Fitting a minibinder to a surface of leucines and arginines

A protein surface that mixes greasy side chains with charged ones asks two things of a binder. It must cover the hydrocarbon closely enough to exclude water, while leaving the charges either solvated or paired. The site here posed that problem with a largely helical patch of leucines and alanines interspersed with arginines. It belonged to the anaerobic benzoate catabolism transcriptional regulator from Posidoniimonas corsicana.

The target sequence, possibly one domain of the protein, was: MMTTFDHQAFDARLGEQLRLARKKRGITKSGLAAGLQLPLTARQLEQIERGDASLSAVHLVQIVQRLDLPLALLLGRVLLDARLDESELAEAWQRLDGPARSRLRRLVCHVADGDAIESA

The starting design, a minibinder of 69 residues, was: SPDLENMSPEELNEYLYKKIKELIERIESGGGDEEDREQLEDALFVFYVMRGVPNEIAEEVADAIVNSL

Co-folded model of the target and the binder:
């Protein structure tokens, strides 16, 4: 059913996205870390941003709230770099339902209305 | 344009990666148009569905990413 989840790669991607969001808002590591309801040290936040330490769910919620960063957007960006192996690709193929196939057809053809001339 | 009906799962995955990267780069450089944004939303939706994200969530996340650019 499930292949090995690469926790280190996930932590690295999450940390990088948090770092980018923090920097875009002009907030220092020490300012963010100390400003959390459950504080971190600047060094702990640095380790999280590098992917060298895992981020707890409590800290994740506090960080996204303080950064005014929608959680769905953050996680969506983290998932953009996730690679699928062979077994995951086979399962992914099975998940393509009518709505997904319709969007894919539209994307491939660039034609809004119907039969793709190029598919012939 | 790739032939959708003859694509392998691997070919689809690589197509989506390439297309998403190209569209994001174009939009972030200031060159993207409304059609590019629509294509990106469609590509992201399919991408997230392939990764097991429920359709409603995949749509919300795809919209959020496009609107963030």
């Amino acid at each position: 059913m499930m292949t090995t989840f690469d926790h280190q790669a996930f932590d690295a991607r999450l940390g990088e996205q948090l770092r980018l969001a923090r920097k875009k808002r002009g907030i220092t590591k020490s300012g963010l870390a100390a400003g959390l309801q459950l504080p971190l040290t600047a060094r702990q936040l640095e380790q999280i941003e590098r992917g060298d330490a895992s981020l707890s769910a409590v800290h994740l919620v506090q960080i996204v709230q303080r950064l005014d960063l929608p959680l769905a957007l953050l996680l969506g960006r983290v998932l953009l770099d996730a690679r699928l192996d062979e077994s995951e690709l086979a399962e992914a193929w099975q998940r393509l339902d009518g709505p997904a196939r319709s969007r894919l057809r539209r994307l491939v053809c660039h034609v809004a209305d119907g039969d793709a001339i190029e598919s012939a | 344009s790739p032939d959708l009906e003859n694509m392998s799962p691997e070919e689809l995955n690589e197509y989506l990666y390439k297309k998403i990267k190209e569209l994001i780069e174009r939009i972030e450089s200031g060159g993207g148009d409304e059609e590019d944004r629509e294509q990106l939303e469609d590509a992201l939706f399919v991408f997230y569905v392939m990764r097991g994200v429920p359709n409603e969530i995949a749509e919300e996340v795809a919209d959020a990413i496009v609107n963030s650019l």

All structures and outcomes described here were computed, and none came from a binding experiment.

The binder's first helix lay against the target's L89, W93, L104 and L107. Its second ran past target R103 and reached L79 and L80, and its third covered target A72, L73 and G76. A script chose replacements in the binder, and each mutant was compared with the reference, meaning the best design up to that point.

E10V made no difference to predicted binding. The glutamate, in the binder's first helix, had rested against the target's L89, and valine did the same. The carbon stem of a glutamate can already cover a leucine, so a purely greasy side chain may have had little to add.

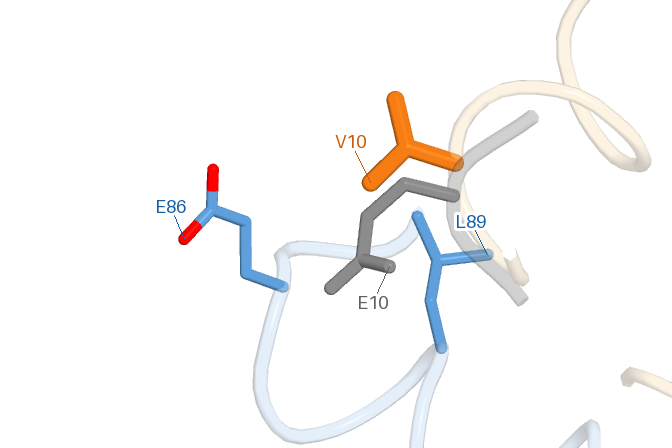
E10V near the target's E86 and L89, with the old side chain in gray, the new one in orange and target residues in blue. Dashes in these pictures mark polar contacts in a single prediction; the discussion ignores those that don't recur across predictions.

The complex with the V61A binder was predicted to be tighter than with the reference. Valine, in the third helix, had packed against the target's A72, whereas alanine only grazed A72 and G76. Elsewhere, binder I20, A64 and I65 gained contact with target L80, A72 and R77, respectively, while binder F47 lost target L79. Valine branches right next to the backbone and sits less comfortably in a helix than alanine, so removing it may have let this helix settle against the target. The V61A mutant became the reference.

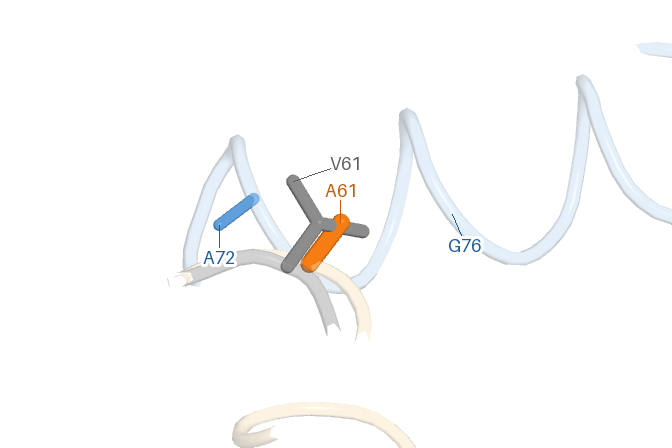
V61A beside the target's A72 and G76.

V53H destabilized the modelled complex. This valine, in the loop between the binder's second and third helices, had scarcely reached the target's L79, and histidine packed against it. The added contact does not explain the loss, though a polar ring may be a poor cover for a leucine. Valine stayed.

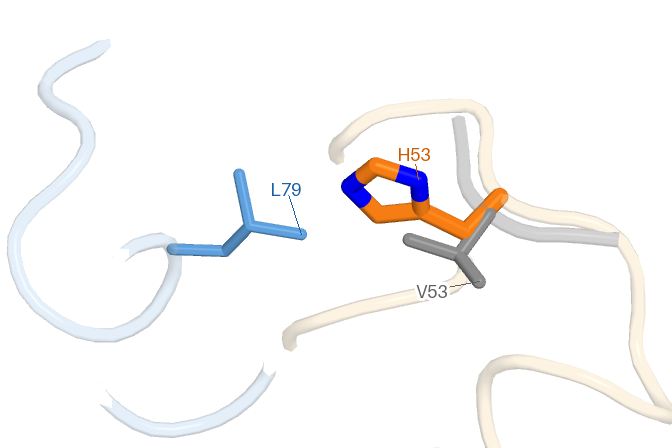
V53H next to the target's L79.

E10V, tried again now that A61 was in place, left predicted binding as it was. Valine kept the contact with the target's L89 and also touched E86, but the broader footprint brought no evident benefit.

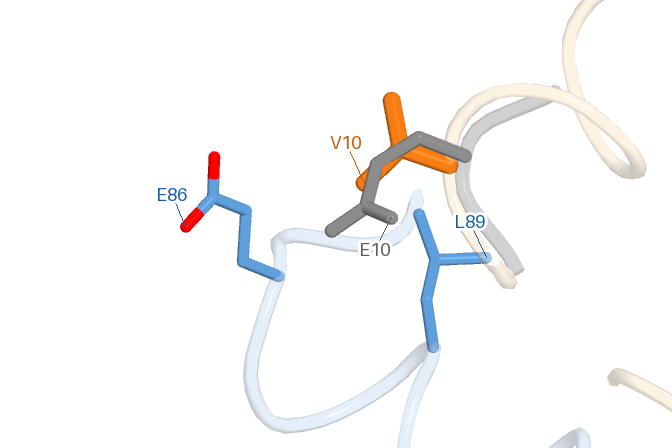
E10V in the binder carrying A61, with the target's E86 and L89.

The Q39M complex was computed to be about as tight as the reference complex. Glutamine, in the second helix, had lain against the target's L107 and H110 and formed a hydrogen bond with the histidine. Methionine kept the packing without the bond, while binder Y15 lost target V108 and binder K19 lost target L107. A greasier side chain beside the leucine may have offset those losses.

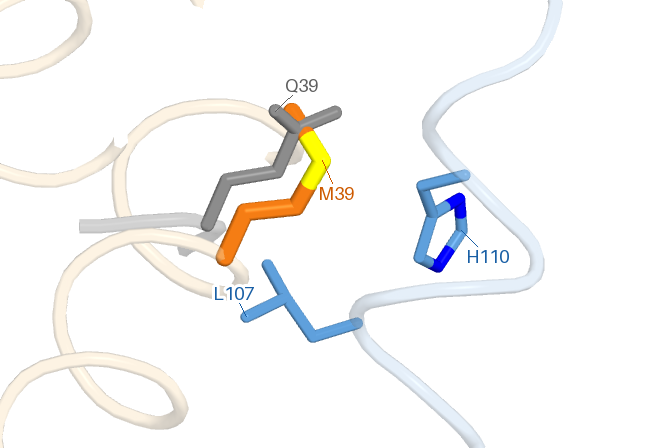
Q39M against the target's L107 and H110.

E41I left the modelled stability of the complex unchanged. Both glutamate and isoleucine at this second-helix position only brushed the target's R103. The acid had formed no salt bridge with that arginine, so there was probably little to lose by removing its charge.

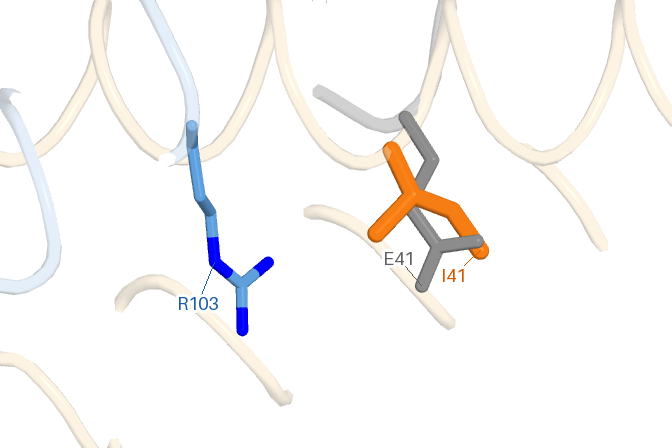
E41I near the target's R103.

A64V made predicted binding weaker. Alanine, in the third helix, had fitted against the target's A72 and L73. Valine retained only L73, and binder I20 lost its contact with target L80. A branched side chain probably held the two helices apart where they needed to approach closely, and it would also have been less suited to the binder's helix. Alanine was retained.

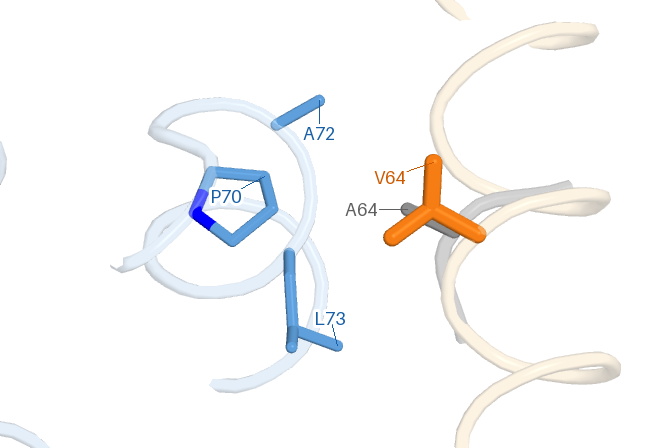
A64V beside the target's P70, A72 and L73.

With F45Q, the complex was expected to be neither tighter nor looser. The phenylalanine ring, in the second helix, had covered the target's A100 and R103. Glutamine gave up A100 but stayed against R103 and made a hydrogen bond to it. Meanwhile binder D42 lost its salt bridge to that arginine, and binder I20 lost target L80. The new bond may have roughly paid for what was given up.

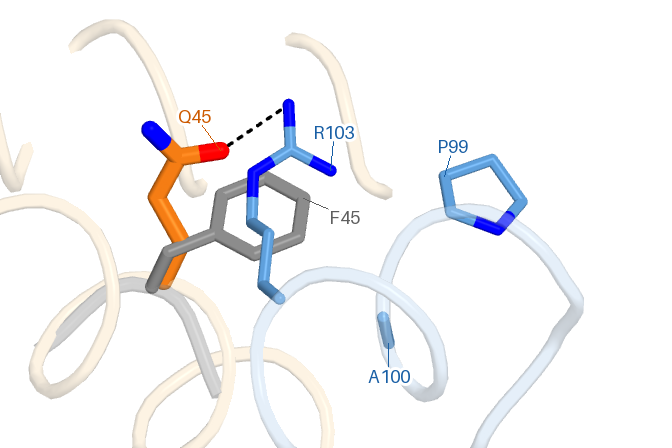
F45Q among the target's P99, A100 and R103.

P9V neither stabilized nor destabilized the predicted complex. Proline, near the start of the first helix, had packed on the target's L89 and W93, and valine offered them a similar amount of hydrocarbon. Binder E10 and I20 lost touch with target L89 and L80, respectively, at no apparent cost.

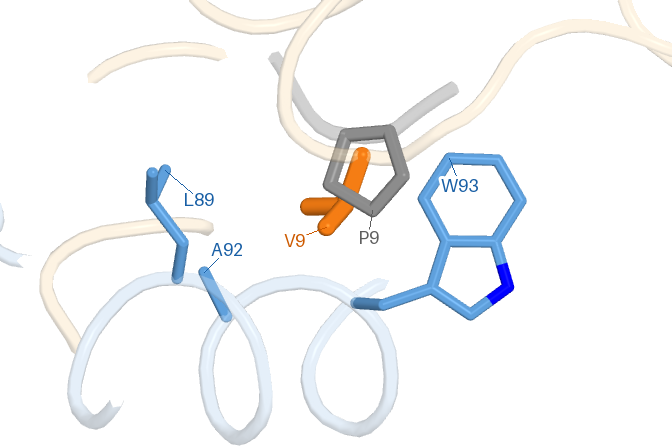
P9V with the target's L89, A92 and W93.

A61M made predicted binding stronger. Where alanine had hardly met the target's A72 and G76, methionine packed against both and extended to L75 and L79. Glycine has no side chain, so G76 leaves room on the target helix for a long, flexible neighbor. Together with the earlier V61A result, this suggested that shape mattered more than size. Alanine and methionine both suit a helix and lack valine's early branch, but methionine could also reach the leucines. This mutant became the reference.

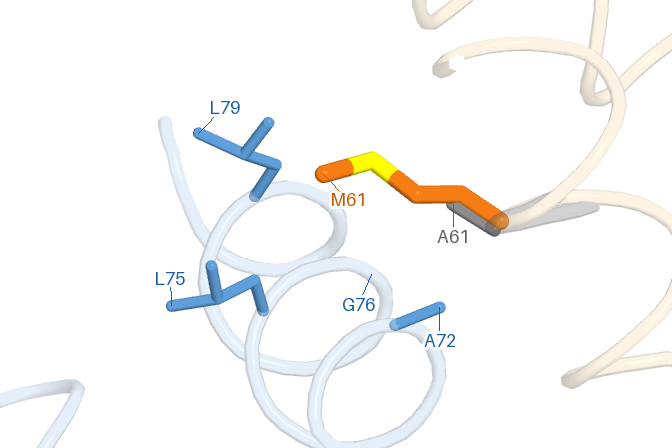
A61M against the target's A72, L75, G76 and L79.

The complex bearing E60A was predicted to be no different in strength from the new reference. Although next door to M61 in the third helix, this position barely reached the target's A72 as either glutamate or alanine. The hydrogen bond from binder S68 to target R77 disappeared without a clear penalty.

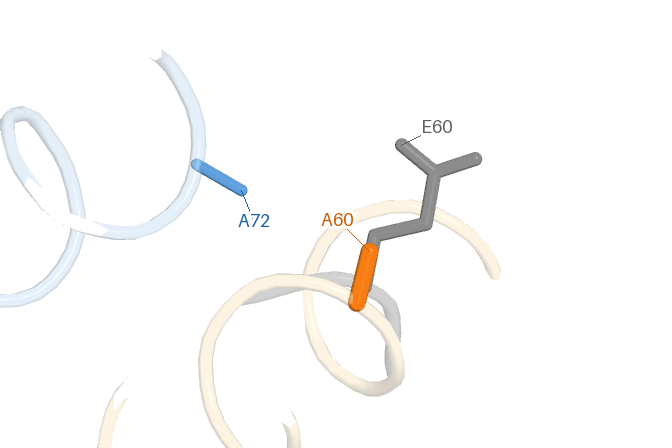
E60A near the target's A72.

E10V, now in the binder carrying M61, again left the computed stability unchanged. In this reference the glutamate sat close to the target's E86, and valine removed that pairing of like charges while still touching L89. However, binder V46 and V49 lost target R103 and A100, and the bond from binder S68 to target R77 was absent. Any relief from repulsion was perhaps small, or cancelled by these losses.

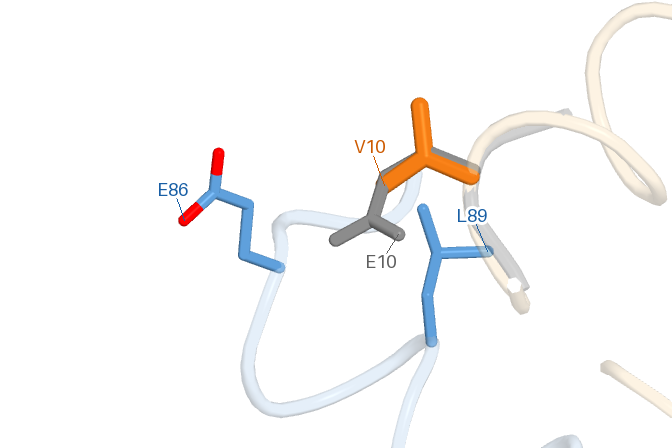
E10V in the binder carrying M61, with the target's E86 and L89.

G52W made binding no stronger or weaker in the prediction. Glycine, in the loop after the second helix, had only skimmed the target's R95, whereas tryptophan packed against it, as aromatic rings often do with arginine. Binder K19 also gained target V111, but binder V49 lost R95 and A100, and binder V46 lost R103. The ring seemed to trade one set of contacts for another.

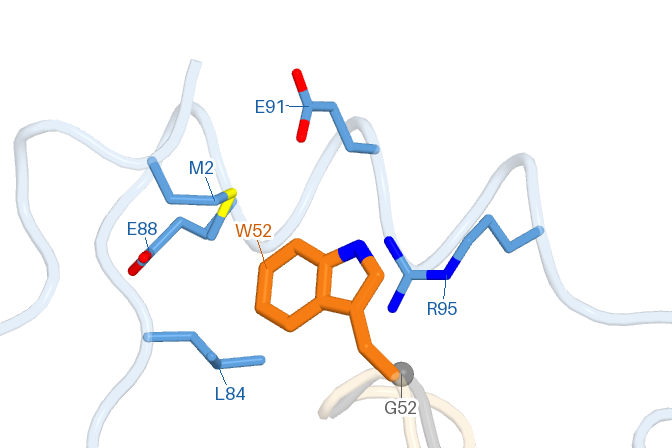
G52W with the target's M2, L84, E88, E91 and R95.

The P9M complex was likely to be about as tight as the reference, according to the computation. Methionine preserved proline's contacts with the target's L89 and W93 and added A90, while binder F47 regained target L79. As with valine, another nonpolar side chain served here without doing better, which suggested a tolerant position.

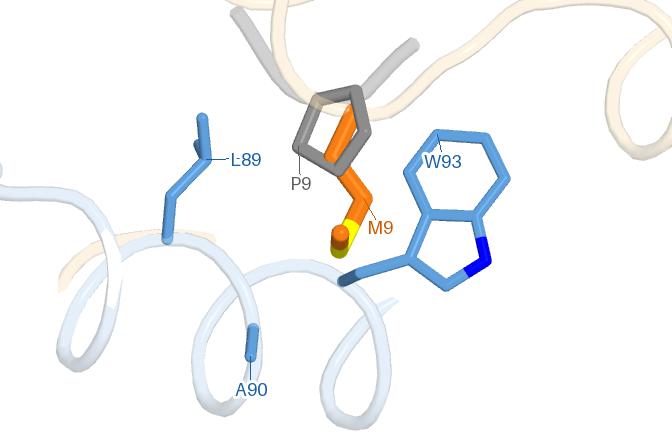
P9M against the target's L89, A90 and W93.

Y17F had no clear effect on the predicted stability of the complex. In this reference the first-helix tyrosine made only glancing contact with the target's L80 and D81, as did phenylalanine. The hydroxyl apparently contributed little, and the bond between binder S68 and target R77 again dropped out without consequence.

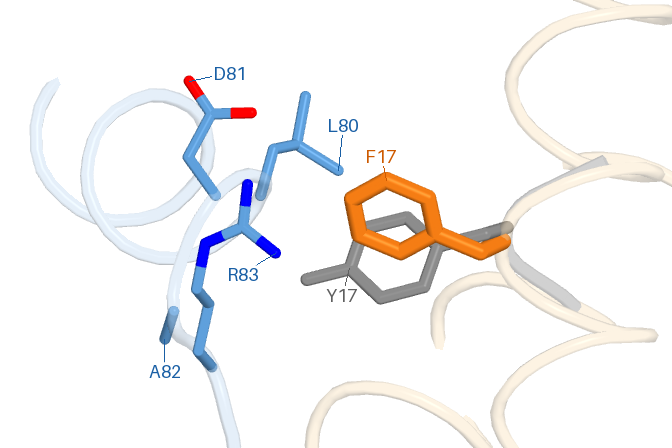
Y17F near the target's L80, D81, A82 and R83.

V49I left predicted binding much the same. Valine, late in the second helix, had packed on the target's R95 and A100, and the longer isoleucine also reached L96. Binder D42 and V46 gained target L107 and A100, respectively. In return, binder M50 lost L96, Y15 lost L107 and V46 lost R103. The extra carbon seemed mainly to redistribute the packing among neighbors.

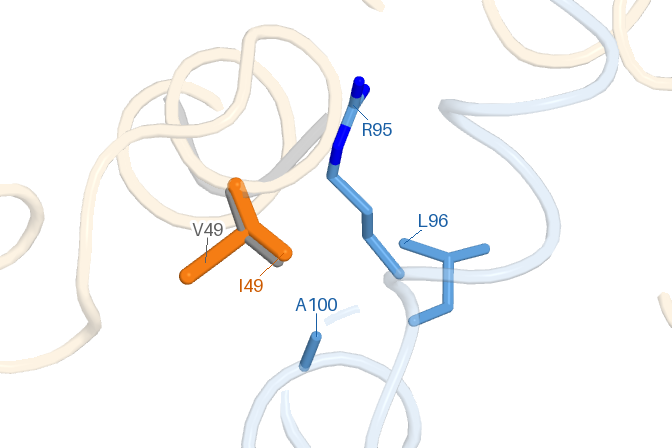
V49I among the target's R95, L96 and A100.

The best design overall was the A61M mutant, which differed from the start only by V61M and was predicted to bind better, with a confidently modelled interface. Its sequence was: SPDLENMSPEELNEYLYKKIKELIERIESGGGDEEDREQLEDALFVFYVMRGVPNEIAEEMADAIVNSL

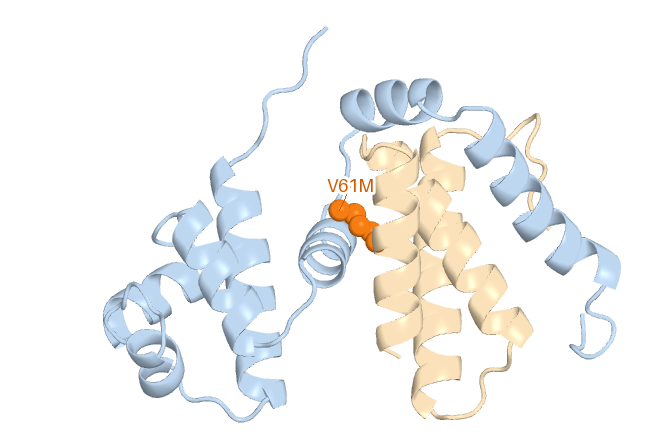
The final complex, with the target in pale blue, the binder in pale orange and the changed side chain, M61, as orange spheres.

The predictions favored a binder that covered the target's leucines with well-fitting nonpolar side chains. The clearest preferences lay in the third helix: a long, flexible methionine at position 61 to lie over target G76 and reach L75 and L79, and a small alanine at 64 against target A72 and L73. Elsewhere, binder L4, P9, L12 and Y15 covered the target surface formed by L89, W93, L104, L107 and V108, while binder I20, L44 and F47 gathered around target L80.

Polar partners completed the modelled interface. Binder D42 paired with target R103 and R106, E59 with R103, and E14 with R83, while binder Y48, M50 and R51 formed hydrogen bonds with target G76, R95 and A82. None of these binder residues was replaced, so their individual worth remained untested.

The predictions argued against valine at binder positions 61 and 64 and histidine at 53. They were indifferent to the replacements tried at 9, 10, 17, 39, 41, 45, 49, 52 and 60, even those that added contacts. What they favored was a close fit to the target helix around G76, with a side chain long enough to reach its leucines.